# Nanobody substitutions against a Halobellus DUF7344 protein

A tyrosine projects from a helix of the DUF7344 domain-containing protein of Halobellus, beside a run of leucines bordered by charged residues. This mostly helical site was the target for a nanobody (VHH). All structures and binding outcomes below were computed, and none was measured.

Target sequence: MVYSRNGADSSAERREDSEQLADDQLYQALASRTRRRLLFFLLDEKESTVETVATVLAGWNADETGSMSTAADRDKILLELSHNHLPRLEEAGLLSYDRQGGDLRIERLDPLLAALVSKSVDSERMPES

Starting nanobody: QVQLAETGGGLVQPGGARTLSCAASESVSSFLLMGWYRQAPGKPRELVAEIFVDGTTNYGDSLKGRFTISRDNAANTVNLQMNNLAPEDTALYYCNAYRLRGRLVQEYWGQGTQVTVSS

Here is the predicted structure of the unmutated complex.
Amino acid sequence: MVYSRNGADSSAERREDSEQLADDQLYQALASRTRRRLLFFLLDEKESTVETVATVLAGWNADETGSMSTAADRDKILLELSHNHLPRLEEAGLLSYDRQGGDLRIERLDPLLAALVSKSVDSERMPES
Amino acid sequence: QVQLAETGGGLVQPGGARTLSCAASESVSSFLLMGWYRQAPGKPRELVAEIFVDGTTNYGDSLKGRFTISRDNAANTVNLQMNNLAPEDTALYYCNAYRLRGRLVQEYWGQGTQVTVSS
Repeated sequence: MVYSRNGADSSAERREDSEQLADDQLYQALASRTRRRLLFFLLDEKESTVETVATVLAGWNADETGSMSTAADRDKILLELSHNHLPRLEEAGLLSYDRQGGDLRIERLDPLLAALVSKSVDSERMPES
Repeated sequence: QVQLAETGGGLVQPGGARTLSCAASESVSSFLLMGWYRQAPGKPRELVAEIFVDGTTNYGDSLKGRFTISRDNAANTVNLQMNNLAPEDTALYYCNAYRLRGRLVQEYWGQGTQVTVSS
């Protein structure tokens, strides 16, 4: 008795390719500390704006370097969000981004994925005591 | 299906160094996160070090500077360099990994390798 893979479920093979493409998009979206911090903020807030997120991220960068956040720092982050980070996160299905209004809304994430994002940011913020 | 295999454990003198390696049955670059945990007898398992797909690293408390995690794509391993070892570092060291399949996260663990630091 011989089973033929050609007679197996070809829709399962196409589904696997689609799942791999979707998984690749997730990997790329999560392969940035900036994007993980952004997601961490939105997991708590649920909704925000590009301007608010830019301000929060600028504050994190300033805390990291021990410097003051400037308007130029925030404007640079705002451009990076609009041209790079938000499109990648939206493409991966992690958030909705209204380009006209600048509104952001987190999508429902797999609980373990949300936990890994939170873990990544919490490890960066070690308590002093 | 995914298998992780730790090597490099053994007996080491205090102040010594050791490198642990974790080989994976799939490309180490295909995991969202890989890392090392350890568990000493009677204690909970604790994070030692982890490395995200983008190369960002995190370390357990008081281990940064002594321990260094790295990914070697050519050897297909994730390595833990441990320096200035002390008896408190004696533990079973586990490799773990997370990957996505169908937009869900899957978790894998190795069998562990024993590191023993004794005078």

Numbering runs sequentially along each chain, without an antibody scheme. In the starting model, the nanobody's CDR1 lay against the target's Tyr27 and Leu30, and CDR2 reached Ala31, Arg36 and Ser120. CDR3 covered the target's Leu26, Leu112, Leu113 and Leu116. Each variant carried substitutions in the nanobody and was compared with the best design so far, from which it was made.

## Leucine 32 to valine and leucine 100 to tyrosine

Predicted affinity was far lower than for the starting design. In CDR1, Leu32 had rested on the target's Tyr27 and Leu30, while Leu100 in CDR3 lay against Asp23, Leu26 and Tyr27. The variant could not be placed reliably. Shortening one leucine and enlarging the other may have spoiled the fit around the target's tyrosine.

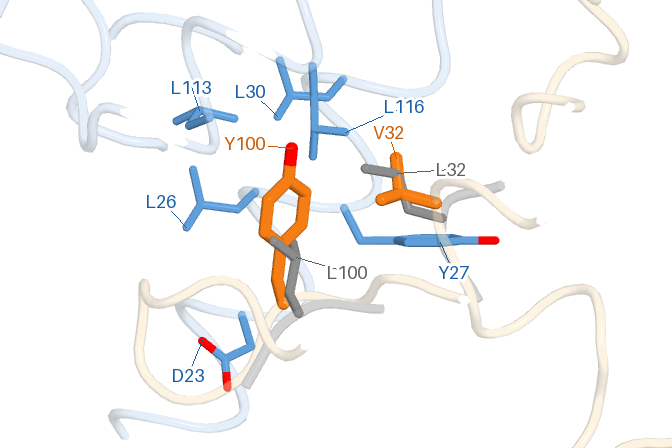
Leucine 32 to valine and leucine 100 to tyrosine, with old side chains gray, new ones orange and target residues, including Tyr27 and Leu30, blue. In every panel, a dashed line is a polar contact in that particular model; the text follows the consensus of the predictions, so the two can differ.

## Aspartate 54 to tyrosine and leucine 100 to lysine

This pair lowered predicted affinity and left the pose uncertain. Asp54 in CDR2 had formed a salt bridge with the target's Arg36 and a hydrogen bond to the Arg33 backbone. Tyrosine cannot supply that negative charge, and lysine would bring a positive one to a largely nonpolar patch.

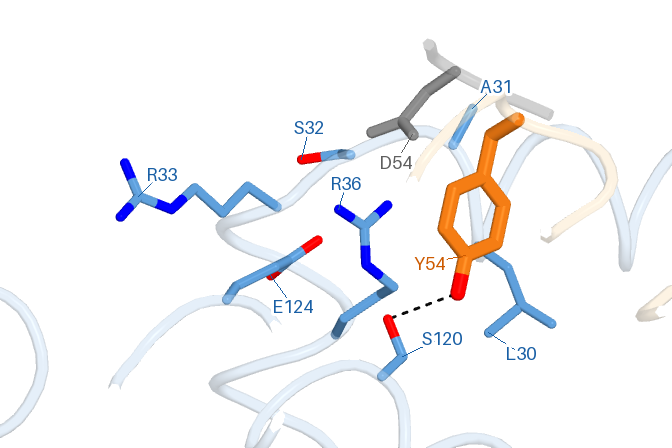
Aspartate 54 to tyrosine, with the target's Arg33 and Arg36.

## Aspartate 54 to histidine and tyrosine 98 to phenylalanine

Predicted affinity was lower, with no dependable pose. Histidine also gave up the charge that paired with the target's Arg36. Tyr98 in CDR3 had lain on the target's Leu112 and Leu116, and phenylalanine kept its ring, so the lost salt bridge seemed the likelier cause.

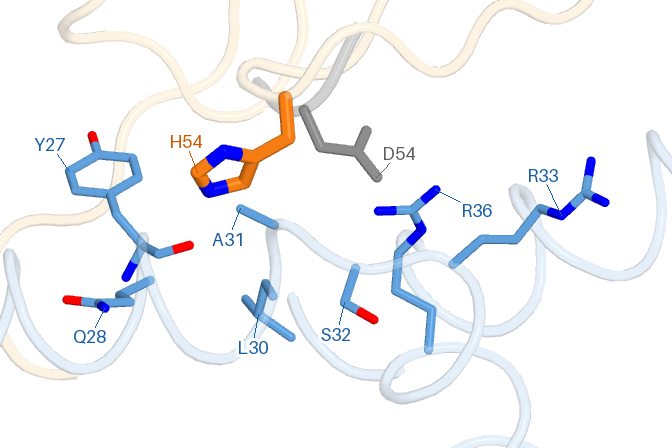
Aspartate 54 to histidine near the target's Arg33 and Arg36, with the variant laid onto the earlier pose.

## Phenylalanine 52 to methionine and leucine 100 to tyrosine

The variant had a far lower predicted affinity, and its placement was unresolved. Phe52 in CDR2 had pressed against the target's Arg36 and Ser120 with a flat face that methionine lacks. Tyrosine 100 had now featured in two large losses, though never alone.

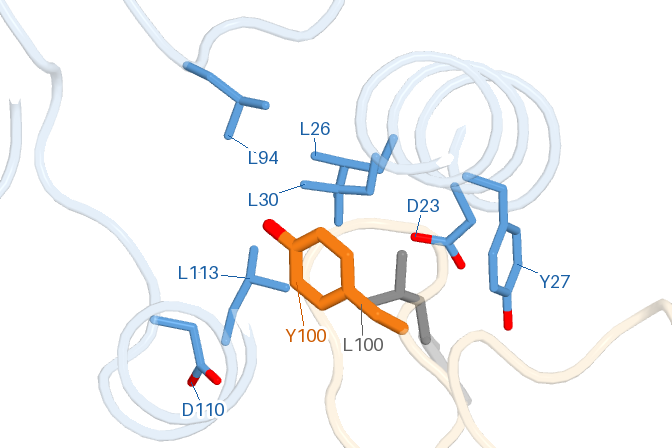
Leucine 100 to tyrosine near the target's Leu26 and Tyr27, with the variant laid onto the earlier pose.

## Phenylalanine 52 to valine and tyrosine 98 to threonine

Predicted affinity came out far lower, and no trustworthy complex emerged. Both aromatic rings gave way to short, branched side chains, which probably could not reach the target's Arg36 and Ser120 on one side or Leu112 and Leu116 on the other.

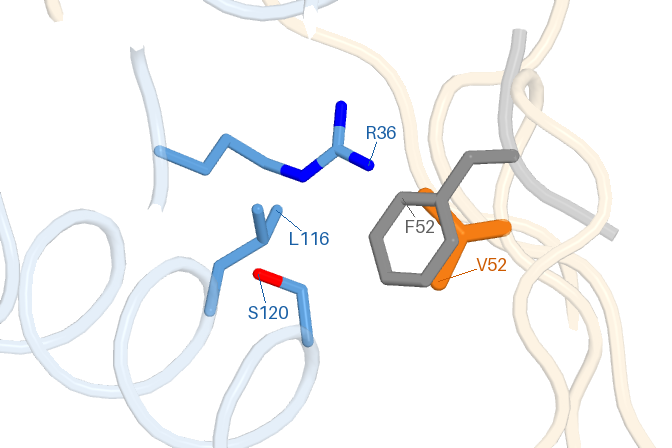
Phenylalanine 52 to valine, with the target's Arg36, Leu116 and Ser120.

## Phenylalanine 52 to tryptophan and threonine 56 to valine

These CDR2 substitutions gave a far higher predicted affinity, and the variant became the best design so far. Trp52 kept the contacts with the target's Arg36 and Ser120, extended to Leu116 and Val117, and hydrogen-bonded to Ser120. Val56 gave up threonine's hydrogen bond to Arg36 and only grazed the target's Arg33 and Arg36.

The nanobody's Glu50 and Asn58 also gained hydrogen bonds to Ser120, although Glu50 lost its salt bridge with the target's Lys119. The larger ring, with its hydrogen-bond donor, plausibly explained the gain, but it was not tested separately.

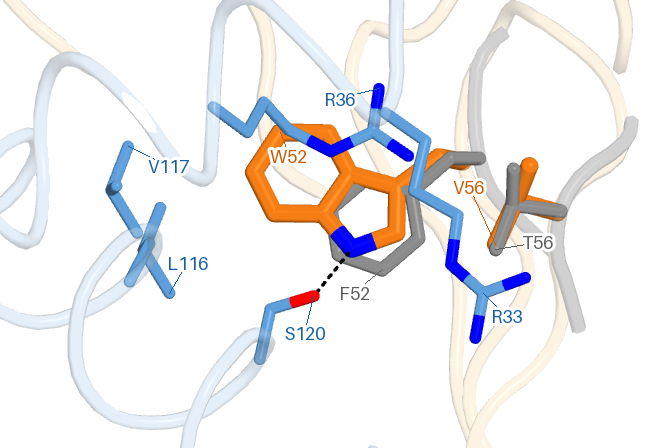
Phenylalanine 52 to tryptophan and threonine 56 to valine, with the target's Arg36, Leu116, Val117 and Ser120.

## Leucine 33 to methionine and tyrosine 98 to leucine

Predicted affinity was far lower than for the new best design. Leu33 in CDR1 and Tyr98 had both touched the target's Leu116. In a shifted pose, Leu98 lay against the target's Lys119 instead, and Met33 merely brushed it. Trp52 lost its contact with Val117 and its hydrogen bond to Ser120, suggesting that the original pair helped seat the nanobody on this helix.

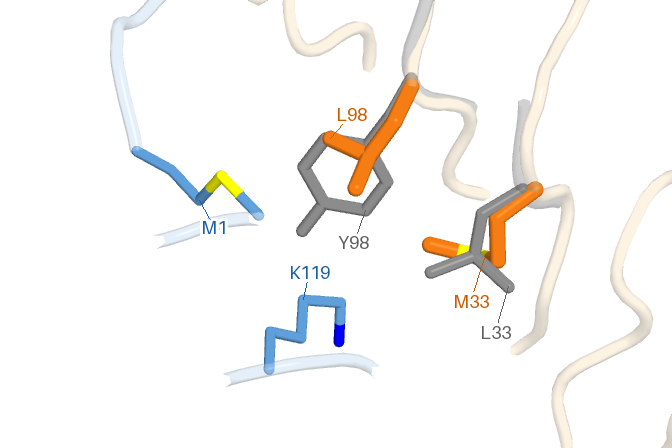
Leucine 33 to methionine and tyrosine 98 to leucine near the target's Lys119, with the old binder laid onto the new pose.

## Glutamate 50 to asparagine and tryptophan 52 to glutamine

A far lower predicted affinity followed, along with an unreliable pose. Both CDR2 residues had hydrogen-bonded to the target's Ser120. Amides can form such bonds too, but glutamine presumably could not replace the broad ring spanning the target's Arg36, Leu116 and Val117.

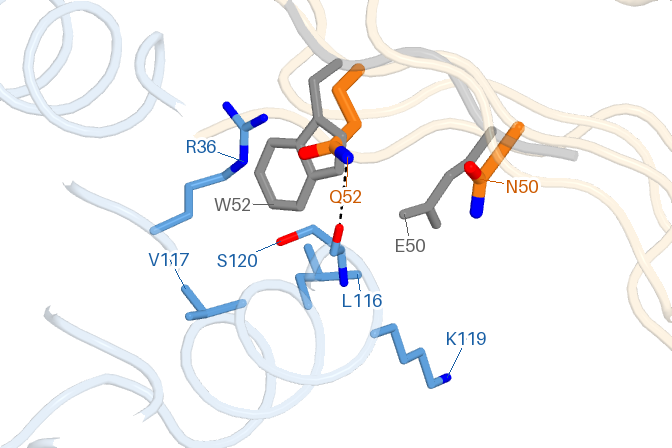
Glutamate 50 to asparagine and tryptophan 52 to glutamine, with the target's Arg36, Lys119 and Ser120.

## Phenylalanine 31 to methionine and arginine 101 to serine

Together these left predicted affinity far lower. Position 31 in CDR1 only skimmed the target's Tyr27, before and after. Arg101 in CDR3 had made a salt bridge with the target's Glu16, whereas serine just approached Asp23. The nanobody's Glu50 and Trp52 also lost their hydrogen bonds to Ser120, so the cost may have been spread across the interface.

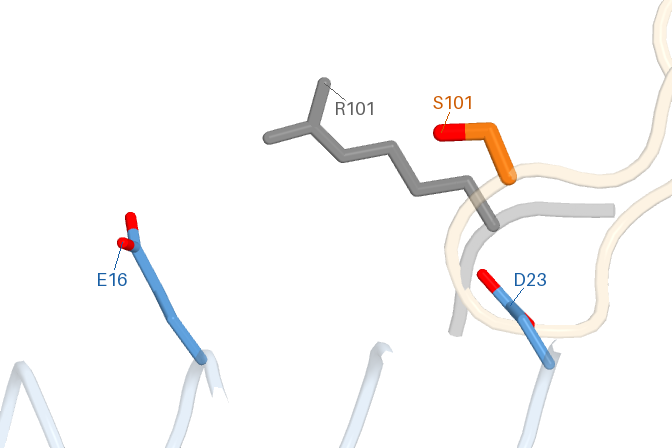
Arginine 101 to serine, with the target's Glu16 and Asp23.

## Valine 53 to proline and valine 105 to alanine

Predicted affinity was higher, and both substitutions were carried forward. Pro53 in CDR2 kept valine's contact with the target's Ala31 and added Tyr27. Ala105 in CDR3 still touched the target's Leu112 and Leu113, and its backbone gained a hydrogen bond to Asp110. The backbone hydrogen bond to Tyr27 passed from the nanobody's Ser30 to Ser29. Proline may have steadied its loop, and alanine may have let CDR3 settle closer.

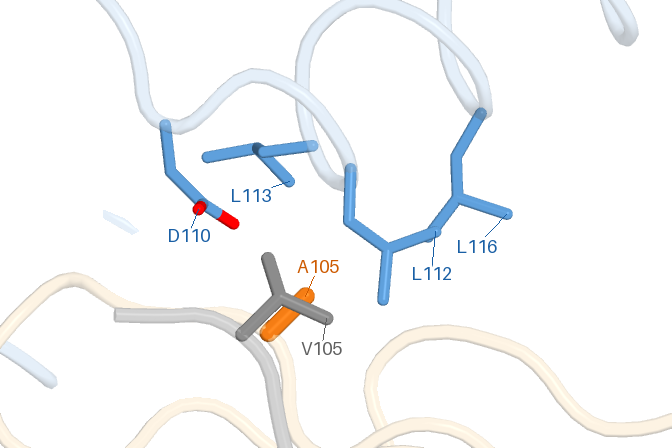
Valine 105 to alanine, with the target's Asp110, Leu112 and Leu113.

## Valine 56 to threonine and leucine 100 to serine

Against this updated design, predicted affinity was far lower and the pose doubtful. Val56 had been resting on the target's Arg33, and Leu100 on Leu26, Tyr27 and Leu113. Threonine restored a starting residue of similar size, so the likelier cause was serine leaving that nonpolar patch unfilled.

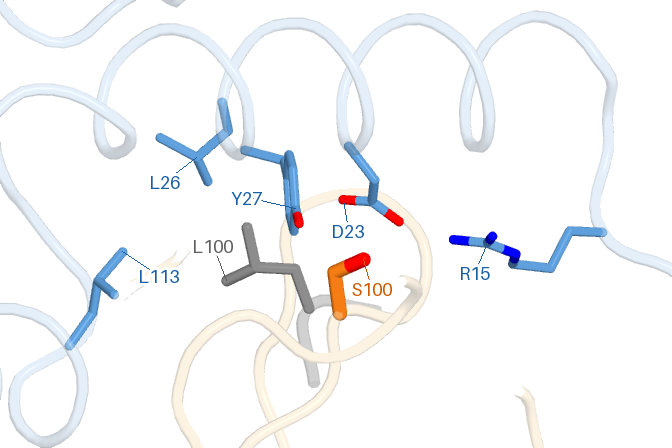
Leucine 100 to serine near the target's Leu26, Tyr27 and Leu113, with the variant laid onto the earlier pose.

## Arginine 101 to serine and glycine 102 to asparagine

Predicted affinity was essentially unchanged, and the variant was not kept. By this stage Arg101 had no salt bridge to lose and only grazed the target's Glu19 and Asp23, which may explain why serine was tolerated here. Asn102 kept glycine's backbone hydrogen bond to Asp23 but lost the one to Glu19.

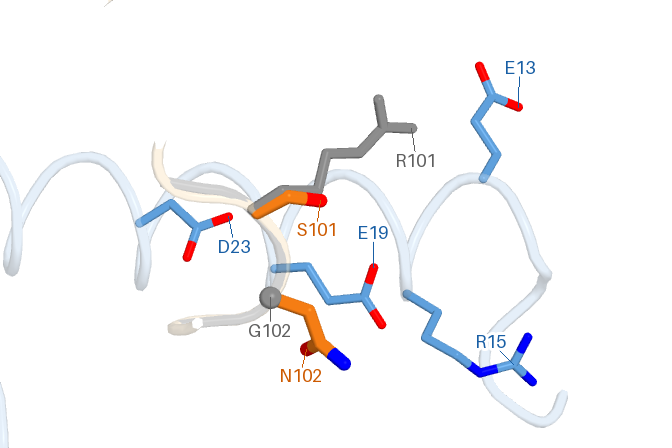
Arginine 101 to serine and glycine 102 to asparagine, with the target's Glu19 and Asp23.

## Leucine 32 to tryptophan and asparagine 58 to phenylalanine

The two larger side chains lowered predicted affinity. Where Leu32 had touched the target's Leu30, tryptophan also reached Tyr27, Leu113 and Leu116 and hydrogen-bonded to the Leu30 backbone. Phe58 in CDR2 lay on the target's Ser123 and Glu124 but lacked asparagine's hydrogen bond to Ser120. Meanwhile, the nanobody's Trp52 lost both Leu116 and its own bond to Ser120. The new packing apparently displaced more useful interactions.

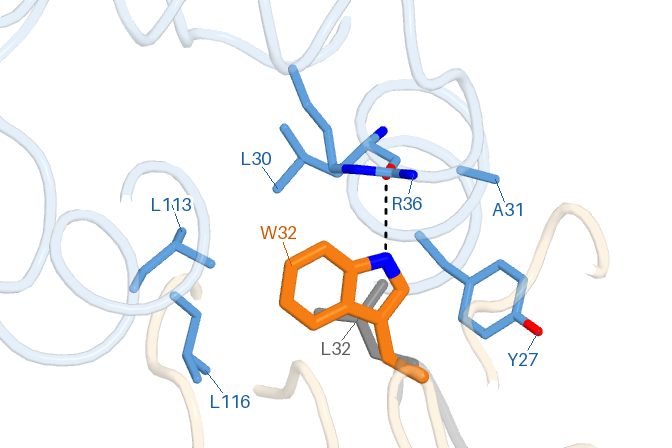
Leucine 32 to tryptophan, with the target's Tyr27, Leu30, Leu113 and Leu116.

## Phenylalanine 31 to isoleucine and glycine 102 to leucine

This variant had about the same predicted affinity and was not adopted. Ile31 was as marginal to the target's Tyr27 as phenylalanine had been. Leu102 lay against the target's Glu19 and kept the backbone bond to Asp23. The nanobody's Trp52 and Asn58 lost their hydrogen bonds to Ser120, so those bonds alone did not account for the outcomes.

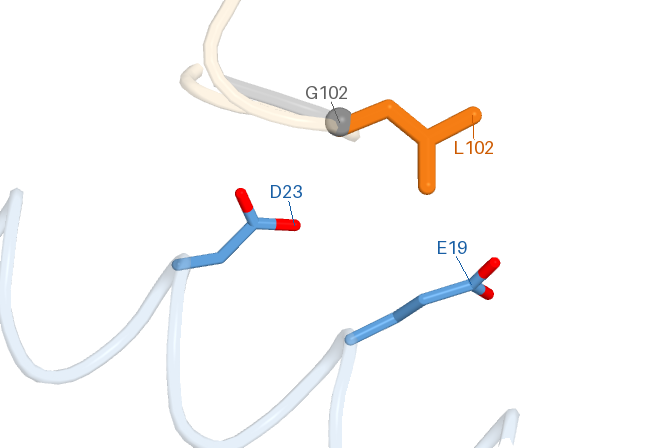
Glycine 102 to leucine, with the target's Glu19 and Asp23.

## Tryptophan 52 to phenylalanine and alanine 105 to valine

Restoring these starting residues made predicted affinity far lower. Phe52 still touched the target's Arg36 and Ser120, but lost Leu116 and the hydrogen bond. Val105 kept the target's Leu112 and Leu113 without the backbone bond to Asp110. The result supported the earlier gains without separating the two positions.

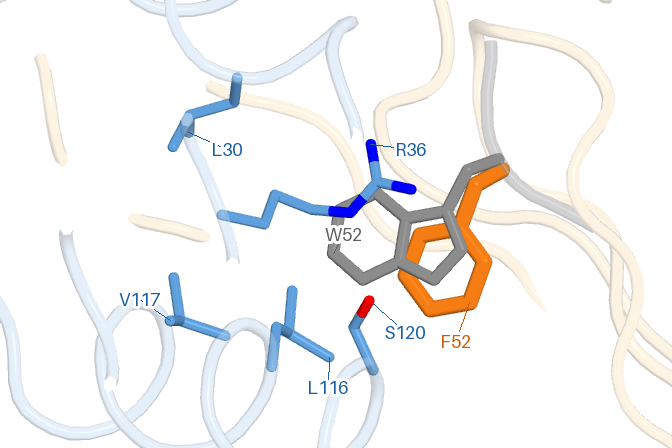
Tryptophan 52 to phenylalanine, with the target's Arg36, Leu116 and Ser120.

## Phenylalanine 31 to leucine and tryptophan 52 to asparagine

Predicted affinity was far lower, and the variant had no credible placement. Phe31 had scarcely met the target's Tyr27, whereas Trp52 had spanned Arg36, Leu116 and Ser120. Losing the large ring was the more probable cause.

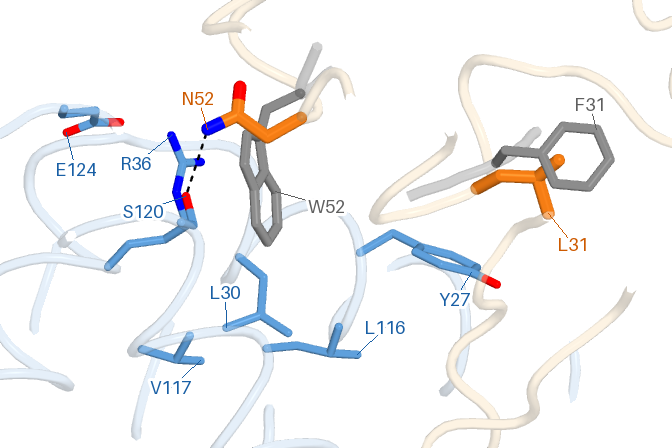
Phenylalanine 31 to leucine and tryptophan 52 to asparagine, with the target's Tyr27, Arg36, Leu116 and Ser120.

## The final design

The best design overall carried phenylalanine 52 to tryptophan, valine 53 to proline, threonine 56 to valine and valine 105 to alanine. Its predicted affinity was far higher than that of the start, and its interface was modelled with confidence.

Final nanobody: QVQLAETGGGLVQPGGARTLSCAASESVSSFLLMGWYRQAPGKPRELVAEIWPDGVTNYGDSLKGRFTISRDNAANTVNLQMNNLAPEDTALYYCNAYRLRGRLAQEYWGQGTQVTVSS

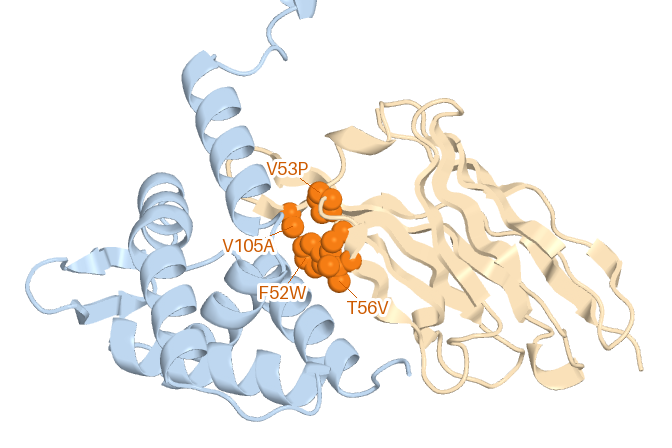
The final complex, with the target pale blue, the nanobody pale orange and side chains that differ from the start as orange spheres.

## What the target wants from a binder

The predictions favored a large aromatic residue at nanobody position 52, with tryptophan spanning the target's Arg36, Leu116 and Ser120. They also favored aspartate at 54 to pair with Arg36, leucine at 100 against Leu26, Tyr27 and Leu113, and tyrosine at 98 over Leu112 and Leu116. Proline at 53 and a small alanine at 105 were favored together. The best model also had the nanobody's Tyr37 and Glu50 engaging the target's Lys119, and Asn58 bonding to Ser120.

Position 102, which bonded through its backbone, tolerated larger side chains, while 31 and 101 gave mixed results. The predictions argued against smaller residues at 52, losing the charge at 54, polar or charged replacements at 100, and added bulk at 32 and 58 together. Because substitutions always came in pairs, each single-position preference remained an inference.